Changing a minibinder against a phage tail assembly protein

The starting design is a helical, 90-residue minibinder with no confidently predicted way of sitting on its target, a phage tail assembly protein from Endozoicomonadaceae (possibly one domain of it). All structures and binding outcomes here come from computer prediction rather than laboratory measurement.

Target: MVKGAEKITLAFPIEVDGTETDTLYLRRPKVRDLKLMDSFSGDVEKSIQLLAALCEIPPTSVEDMDTADFERCSKKVEGFMQSAGKTSGTSSRG

Starting design: MDSFIRLFERYVRELPRSEQRFLRRMFRRFQRARSSRERLRIISEIIRDFRRNSPDDTDPETYIEILLGLYLMNLLLAARVLAEEARRRS

A model of the two together, with the target as the first chain:
């Protein structure tokens, strides 16, 4: 469904709109996602809202995630930054 | 993470010197902080300053990558604070 997304398999399934799932697809952030964060004042709330936007699921579903799964998803966002900071050709290094 | 730090330092070098000194002081406070909660507060302050005080002519790609990195640090610290609080409240 979502092109270019990173697939994440949850250790602890969550409910999304009444359907249980153990698989999320994490897309790359867009400028719109970052501007959306202006509407939230809490540090944890911003984190929930950002992940929800990237997974395209309700924030309430993110609130139900196990903390280990939440941390794993958070680390995938870090991978997007490393990919953006690296140029093609990193595979040719020693 | 190293590429993010290099990018942010490059951005900081182009700011007015008073803003450079402010952000470098914030980084020192971050490194010396003893708790995840204090680090989270410091990152929140840096994000607020960055959004308010970024020059209008900042390269859009640079702005987005820095802001994303700052929100990533916020996400990681918030997750750690939540885990620590859950353990202490049990």
């Amino acid at each position: 469904m979502v092109k270019g997304a990173e697939k994440i398999t949850l250790a602890f399934p969550i409910e999304v709109d009444g359907t249980e799932t153990d698989t999320l697809y994490l897309r790359r952030p867009k400028v719109r996602d970052l501007k959306l964060m202006d509407s939230f004042s809490g540090d944890v709330e911003k984190s929930i809202q950002l992940l929800a936007a990237l997974c395209e699921i309700p924030p309430t579903s993110v609130e139900d995630m196990d903390t280990a799964d939440f941390e794993r998803c958070s680390k995938k966002v870090e991978g997007f930054m490393q990919s953006a900071g690296k140029t093609s050709g990193t595979s040719s290094r020693g | 993470m190293d590429s993010f730090i290099r990018l942010f330092e490059r951005y900081v070098r182009e700011l007015p010197r008073s803003e450079q000194r402010f952000l470098r002081r914030m980084f020192r406070r971050f490194q010396r902080a003893r708790s995840s909660r204090e680090r989270l507060r410091i990152i929140s302050e840096i994000i607020r300053d960055f959004r308010r005080n970024s020059p209008d002519d900042t390269d859009p790609e640079t702005y987005i990558e820095i802001l994303l990195g700052l929100y990533l640090m916020n996400l990681l610290l918030a997750a750690r604070v939540l885990a620590e609080e859950a353990r202490r409240r049990s």

Each candidate changes the baseline, meaning the best binder so far.

1. Q: What does E65Y+L75I do? A: Binder Glu65 and Leu75, in helix 4, have no reliable contacts to begin with. The pair is computed to be unfavorable. Placement stays uncertain, so contacts cannot explain why.

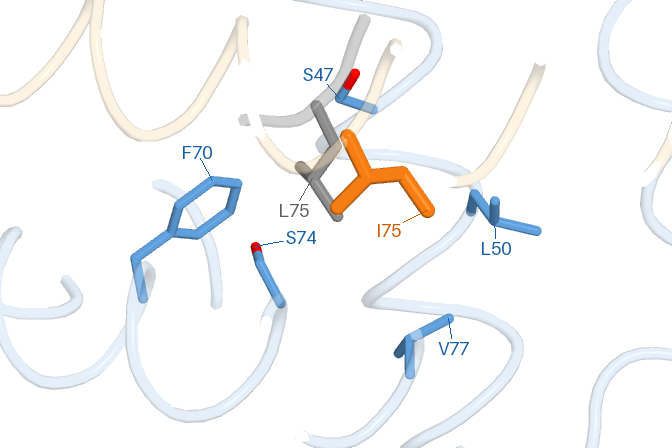
L75I near target Ser47, Leu50, Phe70, Ser74 and Val77, with the old side chain gray, the new one orange and the target's residues blue. The close-ups each come from a single predicted structure, whose polar contacts are dashed; only those that persist from model to model count as bonds in the text.

2. Q: How does L40K+S44K fare? A: Binder Leu40 and Ser44, in helix 3, likewise lack known partners. The candidate is predicted to bind more weakly. The added positive charges leave the binder without a settled position.

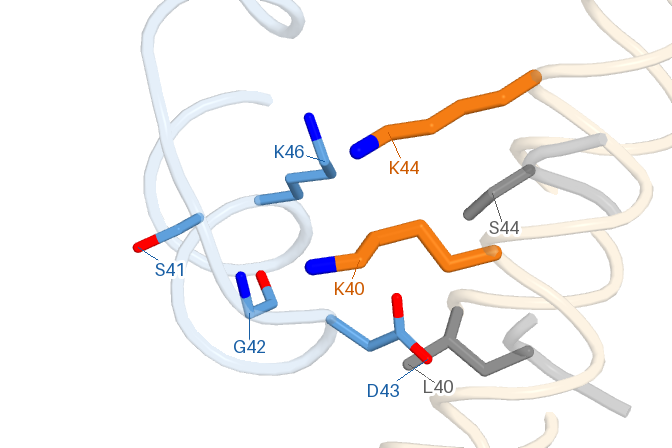
L40K+S44K near target Ser41, Gly42, Asp43 and Lys46, with the old binder overlaid on the new pose.

3. Q: What about E9L+L72F? A: Neither binder Glu9 in helix 1 nor Leu72 in helix 4 has a dependable contact. The changes are computed to be unfavorable. Placement is still unresolved, and the starting design remains the baseline.

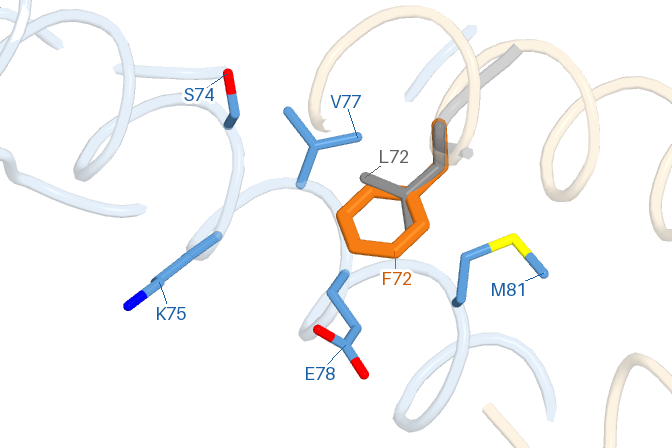
L72F near target Ser74, Lys75, Val77, Glu78 and Met81.

4. Q: What follows from I64N+N74L? A: Binder Ile64 and Asn74, both in helix 4, have no established partners. This candidate is predicted to bind far more tightly and becomes the baseline. The binder now docks confidently, with Leu74 against target Asp43 and Lys46, and Asn64 grazing target Val31 and Leu34. Leucine favors helices and can lie along lysine's hydrocarbon stem, which may help, though the two changes share the credit.

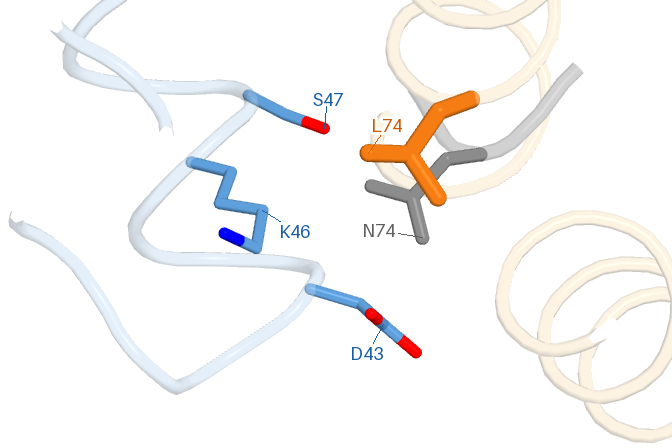
N74L near target Asp43, Lys46 and Ser47.

5. Q: How does E65I+R80N compare? A: In helix 4, binder Glu65 brushes target Ala84 and Thr87, while Arg80 brushes target Glu71. Predicted binding is weaker. Ile65 holds no stable contact, Asn80 still only grazes Glu71, and binder Met1 leaves target Met81. Removing a positive charge near Glu71 may contribute.

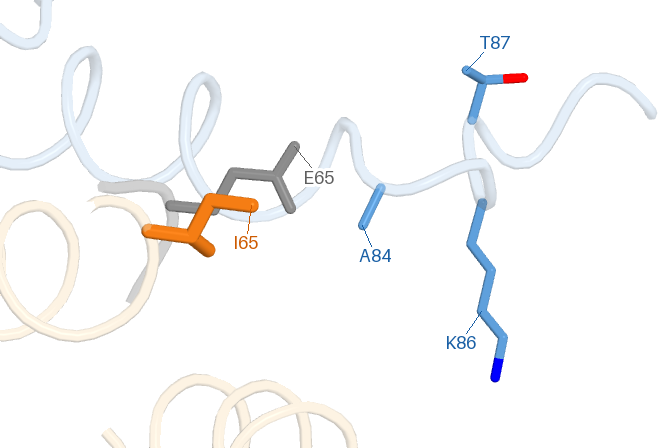
E65I near target Ala84, Lys86 and Thr87.

6. Q: What happens with R51K+L68M? A: Binder Arg51, in helix 3, forms a salt bridge with target Asp38, and Leu68, in helix 4, rests on target Pro29. The pair is computed to be strongly favorable and is carried forward. Lys51 preserves the bridge, while Met68 touches both Pro29 and target Leu34. Binder Asn64 also settles onto Leu34, and binder Leu72 onto Pro29. Flexible methionine may fit this nonpolar patch better, but its effect cannot be separated from the lysine's.

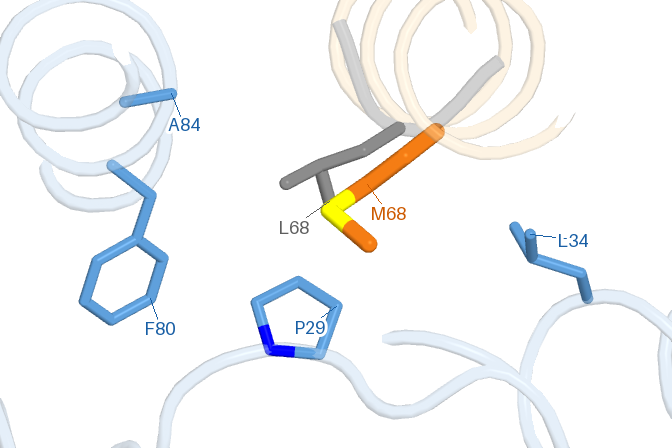
L68M near target Pro29, Leu34, Phe80 and Ala84.

7. Q: What is the effect of F4Y+Y71W? A: Binder Phe4, in helix 1, lies against target Met81, and Tyr71, in helix 4, against target Leu34 and Met37. The candidate is predicted to bind much more weakly. Tyr4 loses Met81, and Trp71 keeps Met37 but trades Leu34 for target Lys46. Binder Leu74 and Leu75 lose target Lys46 and Leu51 respectively, suggesting that the larger ring may disturb its neighbors.

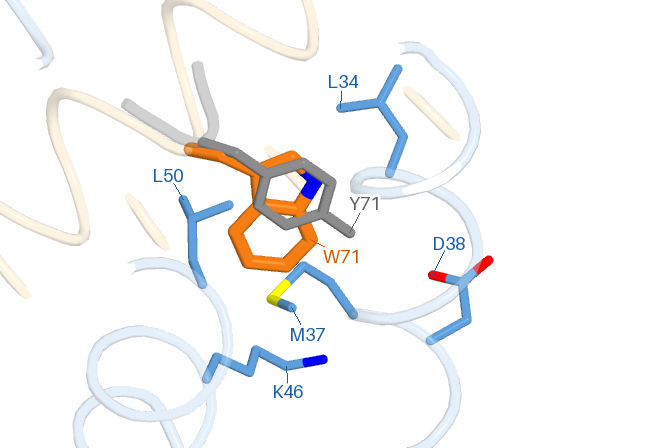
Y71W near target Leu34, Met37, Asp38, Lys46 and Leu50.

8. Q: And F4M+R80M? A: Binder Phe4 contacts target Met81, and Arg80 lightly touches target Glu71. These changes are computed to be unfavorable. Met4 finds no lasting partner, Met80 merely skims Glu71, and binder Leu75 loses target Leu51. Both replacements of Phe4 give up Met81, and both replacements of Arg80 remove a complementary charge, so either loss could matter.

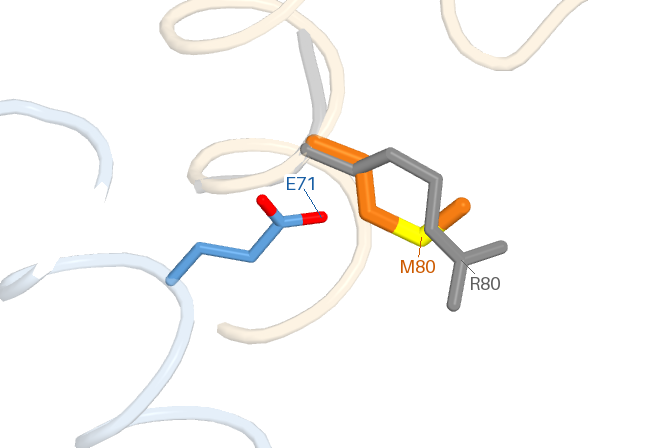
R80M near target Glu71.

9. Q: Where does Y71M+L76Y lead? A: In helix 4, binder Tyr71 covers target Leu34 and Met37, and Leu76 meets target Lys75. Predicted binding is far weaker. Met71 keeps the same partners, and Tyr76 adds target Ser74 and Glu78. However, binder Asn64 shifts from target Leu34 to Val31, and binder Leu75 loses target Leu51. The new shapes may seat the helix less well despite the added contacts.

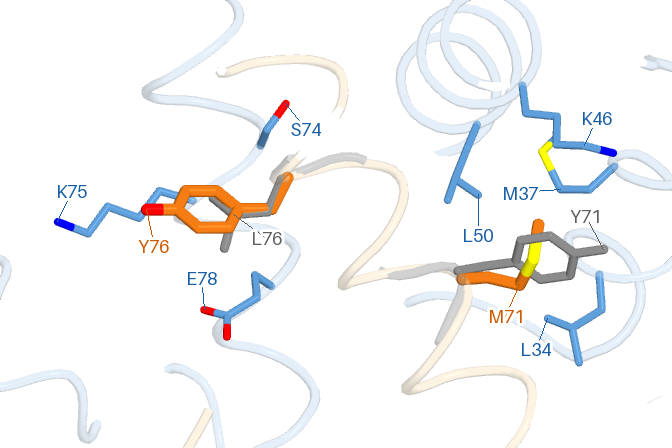
Y71M+L76Y near target Leu34, Met37, Lys46, Leu50, Ser74, Lys75 and Glu78.

10. Q: What does M68L+L72A bring? A: Binder Met68 touches target Pro29 and Leu34, while Leu72 spans target Pro29, Val77 and Met81. The pair is computed to be strongly unfavorable. Leu68 keeps those partners and adds Met81, but Ala72 retains only Val77. Although binder Ala78 gains target Val44, binder Met1 loses Met81, and binder Leu75 loses target Leu50 and Leu51. Alanine probably leaves a hydrophobic space underfilled, and reversing the earlier change at 68 may add to the cost.

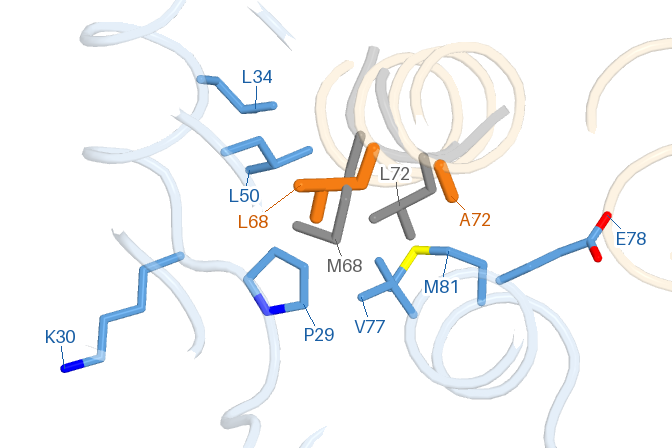
M68L+L72A near target Pro29, Leu34, Leu50, Val77 and Met81.

11. Q: How does A79E+R87Y turn out? A: In helix 4, binder Ala79 sits against target Phe70 and Glu71, and Arg87 just reaches Glu71. The candidate is predicted to bind far more weakly and can no longer be placed reliably. Glutamate plausibly crowds a tight spot and repels Glu71, just as a nearby positive charge is removed.

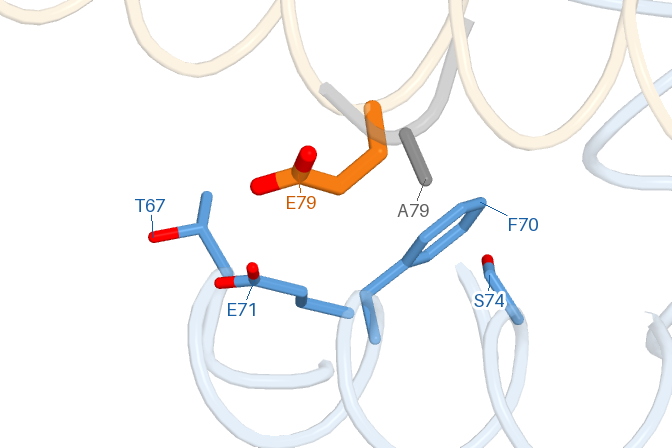
A79E near target Thr67, Phe70, Glu71 and Ser74.

12. Q: What comes of S3N+L76F? A: Binder Ser3, in helix 1, lightly contacts target Met81, Gln82 and Lys86, while Leu76 lies on target Lys75. The result is computed to be unfavorable. Asn3 drops the faint Lys86 contact, and Phe76 still rests on Lys75. Such small differences do not clearly explain the outcome.

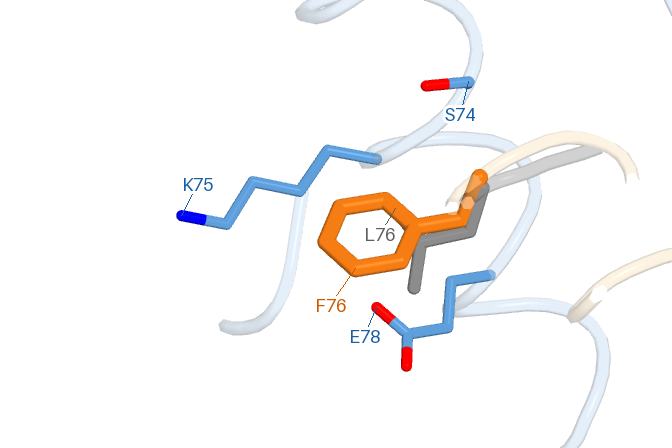
L76F near target Ser74, Lys75 and Glu78.

13. Q: How does Y71Q+L72E compare? A: Binder Tyr71 contacts target Leu34 and Met37, and Leu72 contacts target Pro29, Val77 and Met81. Much weaker binding is predicted, and the docking becomes uncertain. These target partners are all nonpolar, so burying an amide and a charge among them probably means shedding water with little in return.

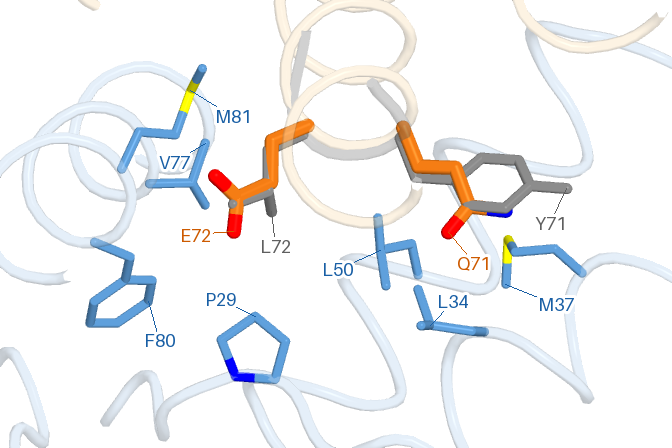
Y71Q+L72E overlaid on the earlier design's pose, near target Pro29, Leu34, Met37, Val77 and Met81.

14. Q: What about A79Y+A83E? A: In helix 4, binder Ala79 meets target Phe70 and Glu71, and Ala83 also meets Glu71. The changes are computed to be strongly unfavorable, leaving no dependable placement. Tyrosine may be too bulky for this close approach, and Glu83 would bring like charges together.

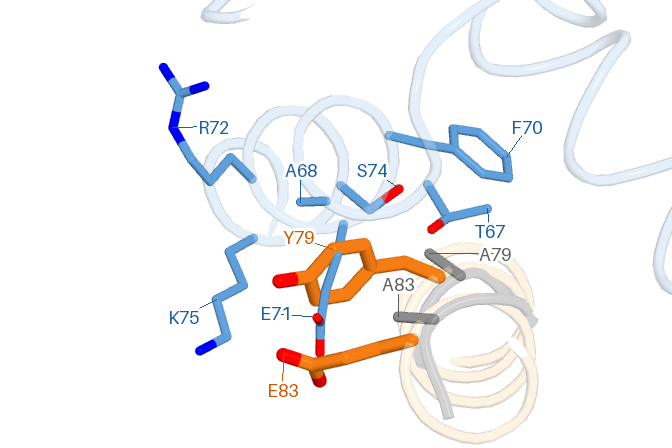
A79Y+A83E overlaid on the earlier design's pose, near target Thr67, Phe70, Glu71, Ser74 and Lys75.

15. Q: What does L82I+A83V do? A: Binder Leu82, in helix 4, lies on target Val44 and Phe70, and Ala83 on target Glu71. This candidate is predicted to bind more weakly. Both new residues keep the old partners and add target Thr67, so contacts do not explain the decline. Isoleucine and valine branch close to the backbone, which may suit the helix less well.

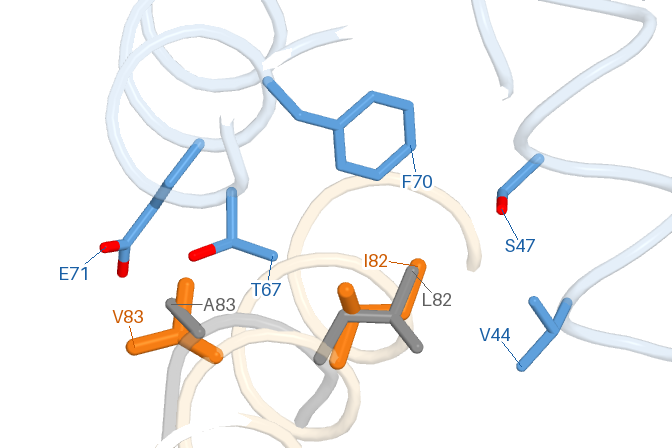
L82I+A83V near target Val44, Ser47, Thr67, Phe70 and Glu71.

16. Q: What happens with D2E+L76M? A: Binder Asp2, in helix 1, has no persistent target contact, and Leu76 rests on target Lys75. The candidate is predicted to bind more tightly and becomes the baseline. Glu2 also lacks a steady partner, while Met76 trades Lys75 for target Ser74, Val77 and Glu78. A flexible chain may reach Val77 where the rings tried here do not, although Glu2 could contribute indirectly.

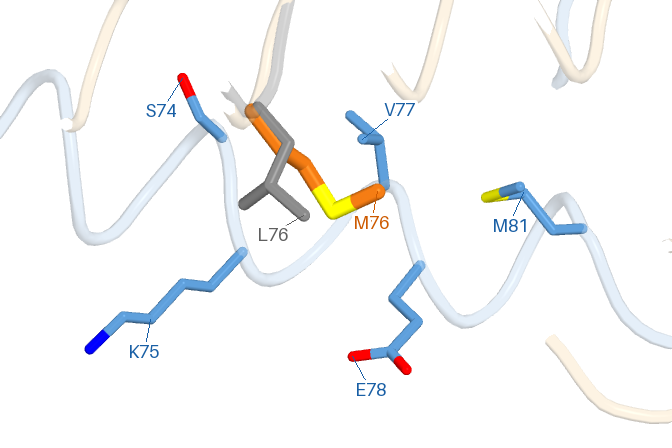
L76M near target Ser74, Lys75, Val77, Glu78 and Met81.

The best design overall is candidate 16, carrying D2E+R51K+I64N+L68M+N74L+L76M. It has a confidently modelled interface and is predicted to bind far more tightly than the start.

Final design: MESFIRLFERYVRELPRSEQRFLRRMFRRFQRARSSRERLRIISEIIRDFKRNSPDDTDPETYNEILMGLYLMLLMLAARVLAEEARRRS

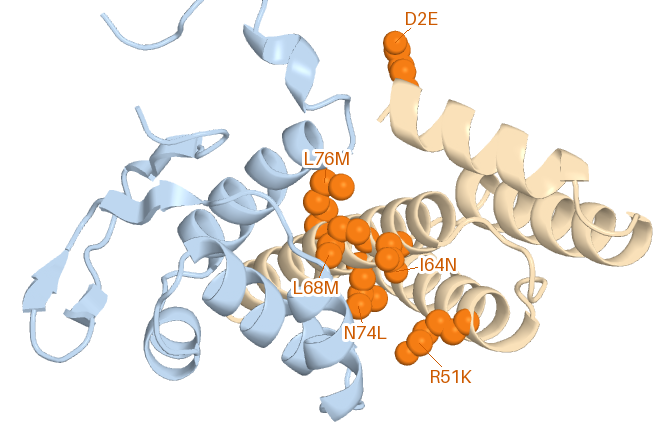
The whole final complex, with the target pale blue, the binder pale orange and side chains that differ from the start as orange spheres.

What does this target want from a binder? The predictions favor a largely hydrophobic face on helix 4. Binder Leu67, Met68 and Tyr71 cover target Leu34, and Leu72 fills the patch formed by target Pro29, Val77, Phe80 and Met81. Binder Leu75 reaches target Leu50, Leu51 and Phe70, and Leu82 meets target Val44 and Phe70. The favored design also has Asn64, leucine at 74 against target Lys46, flexible methionine at 76 against target Val77, and small alanines at 79 and 83.

Around that face, binder Lys51 and Arg80 form salt bridges with target Asp38 and Glu71 respectively. Binder Ser44 hydrogen-bonds to target Asp43, and binder Ser3 to the backbone of target Met81, whose residue binder Phe4 also touches.

The predictions disfavor replacing binder Phe4 or Tyr71, shrinking or charging Leu72, placing rings at 76, enlarging the alanines at 79 and 83, and removing positive charge near target Glu71. Because every change is tested in a pair, these single-position preferences remain inferences.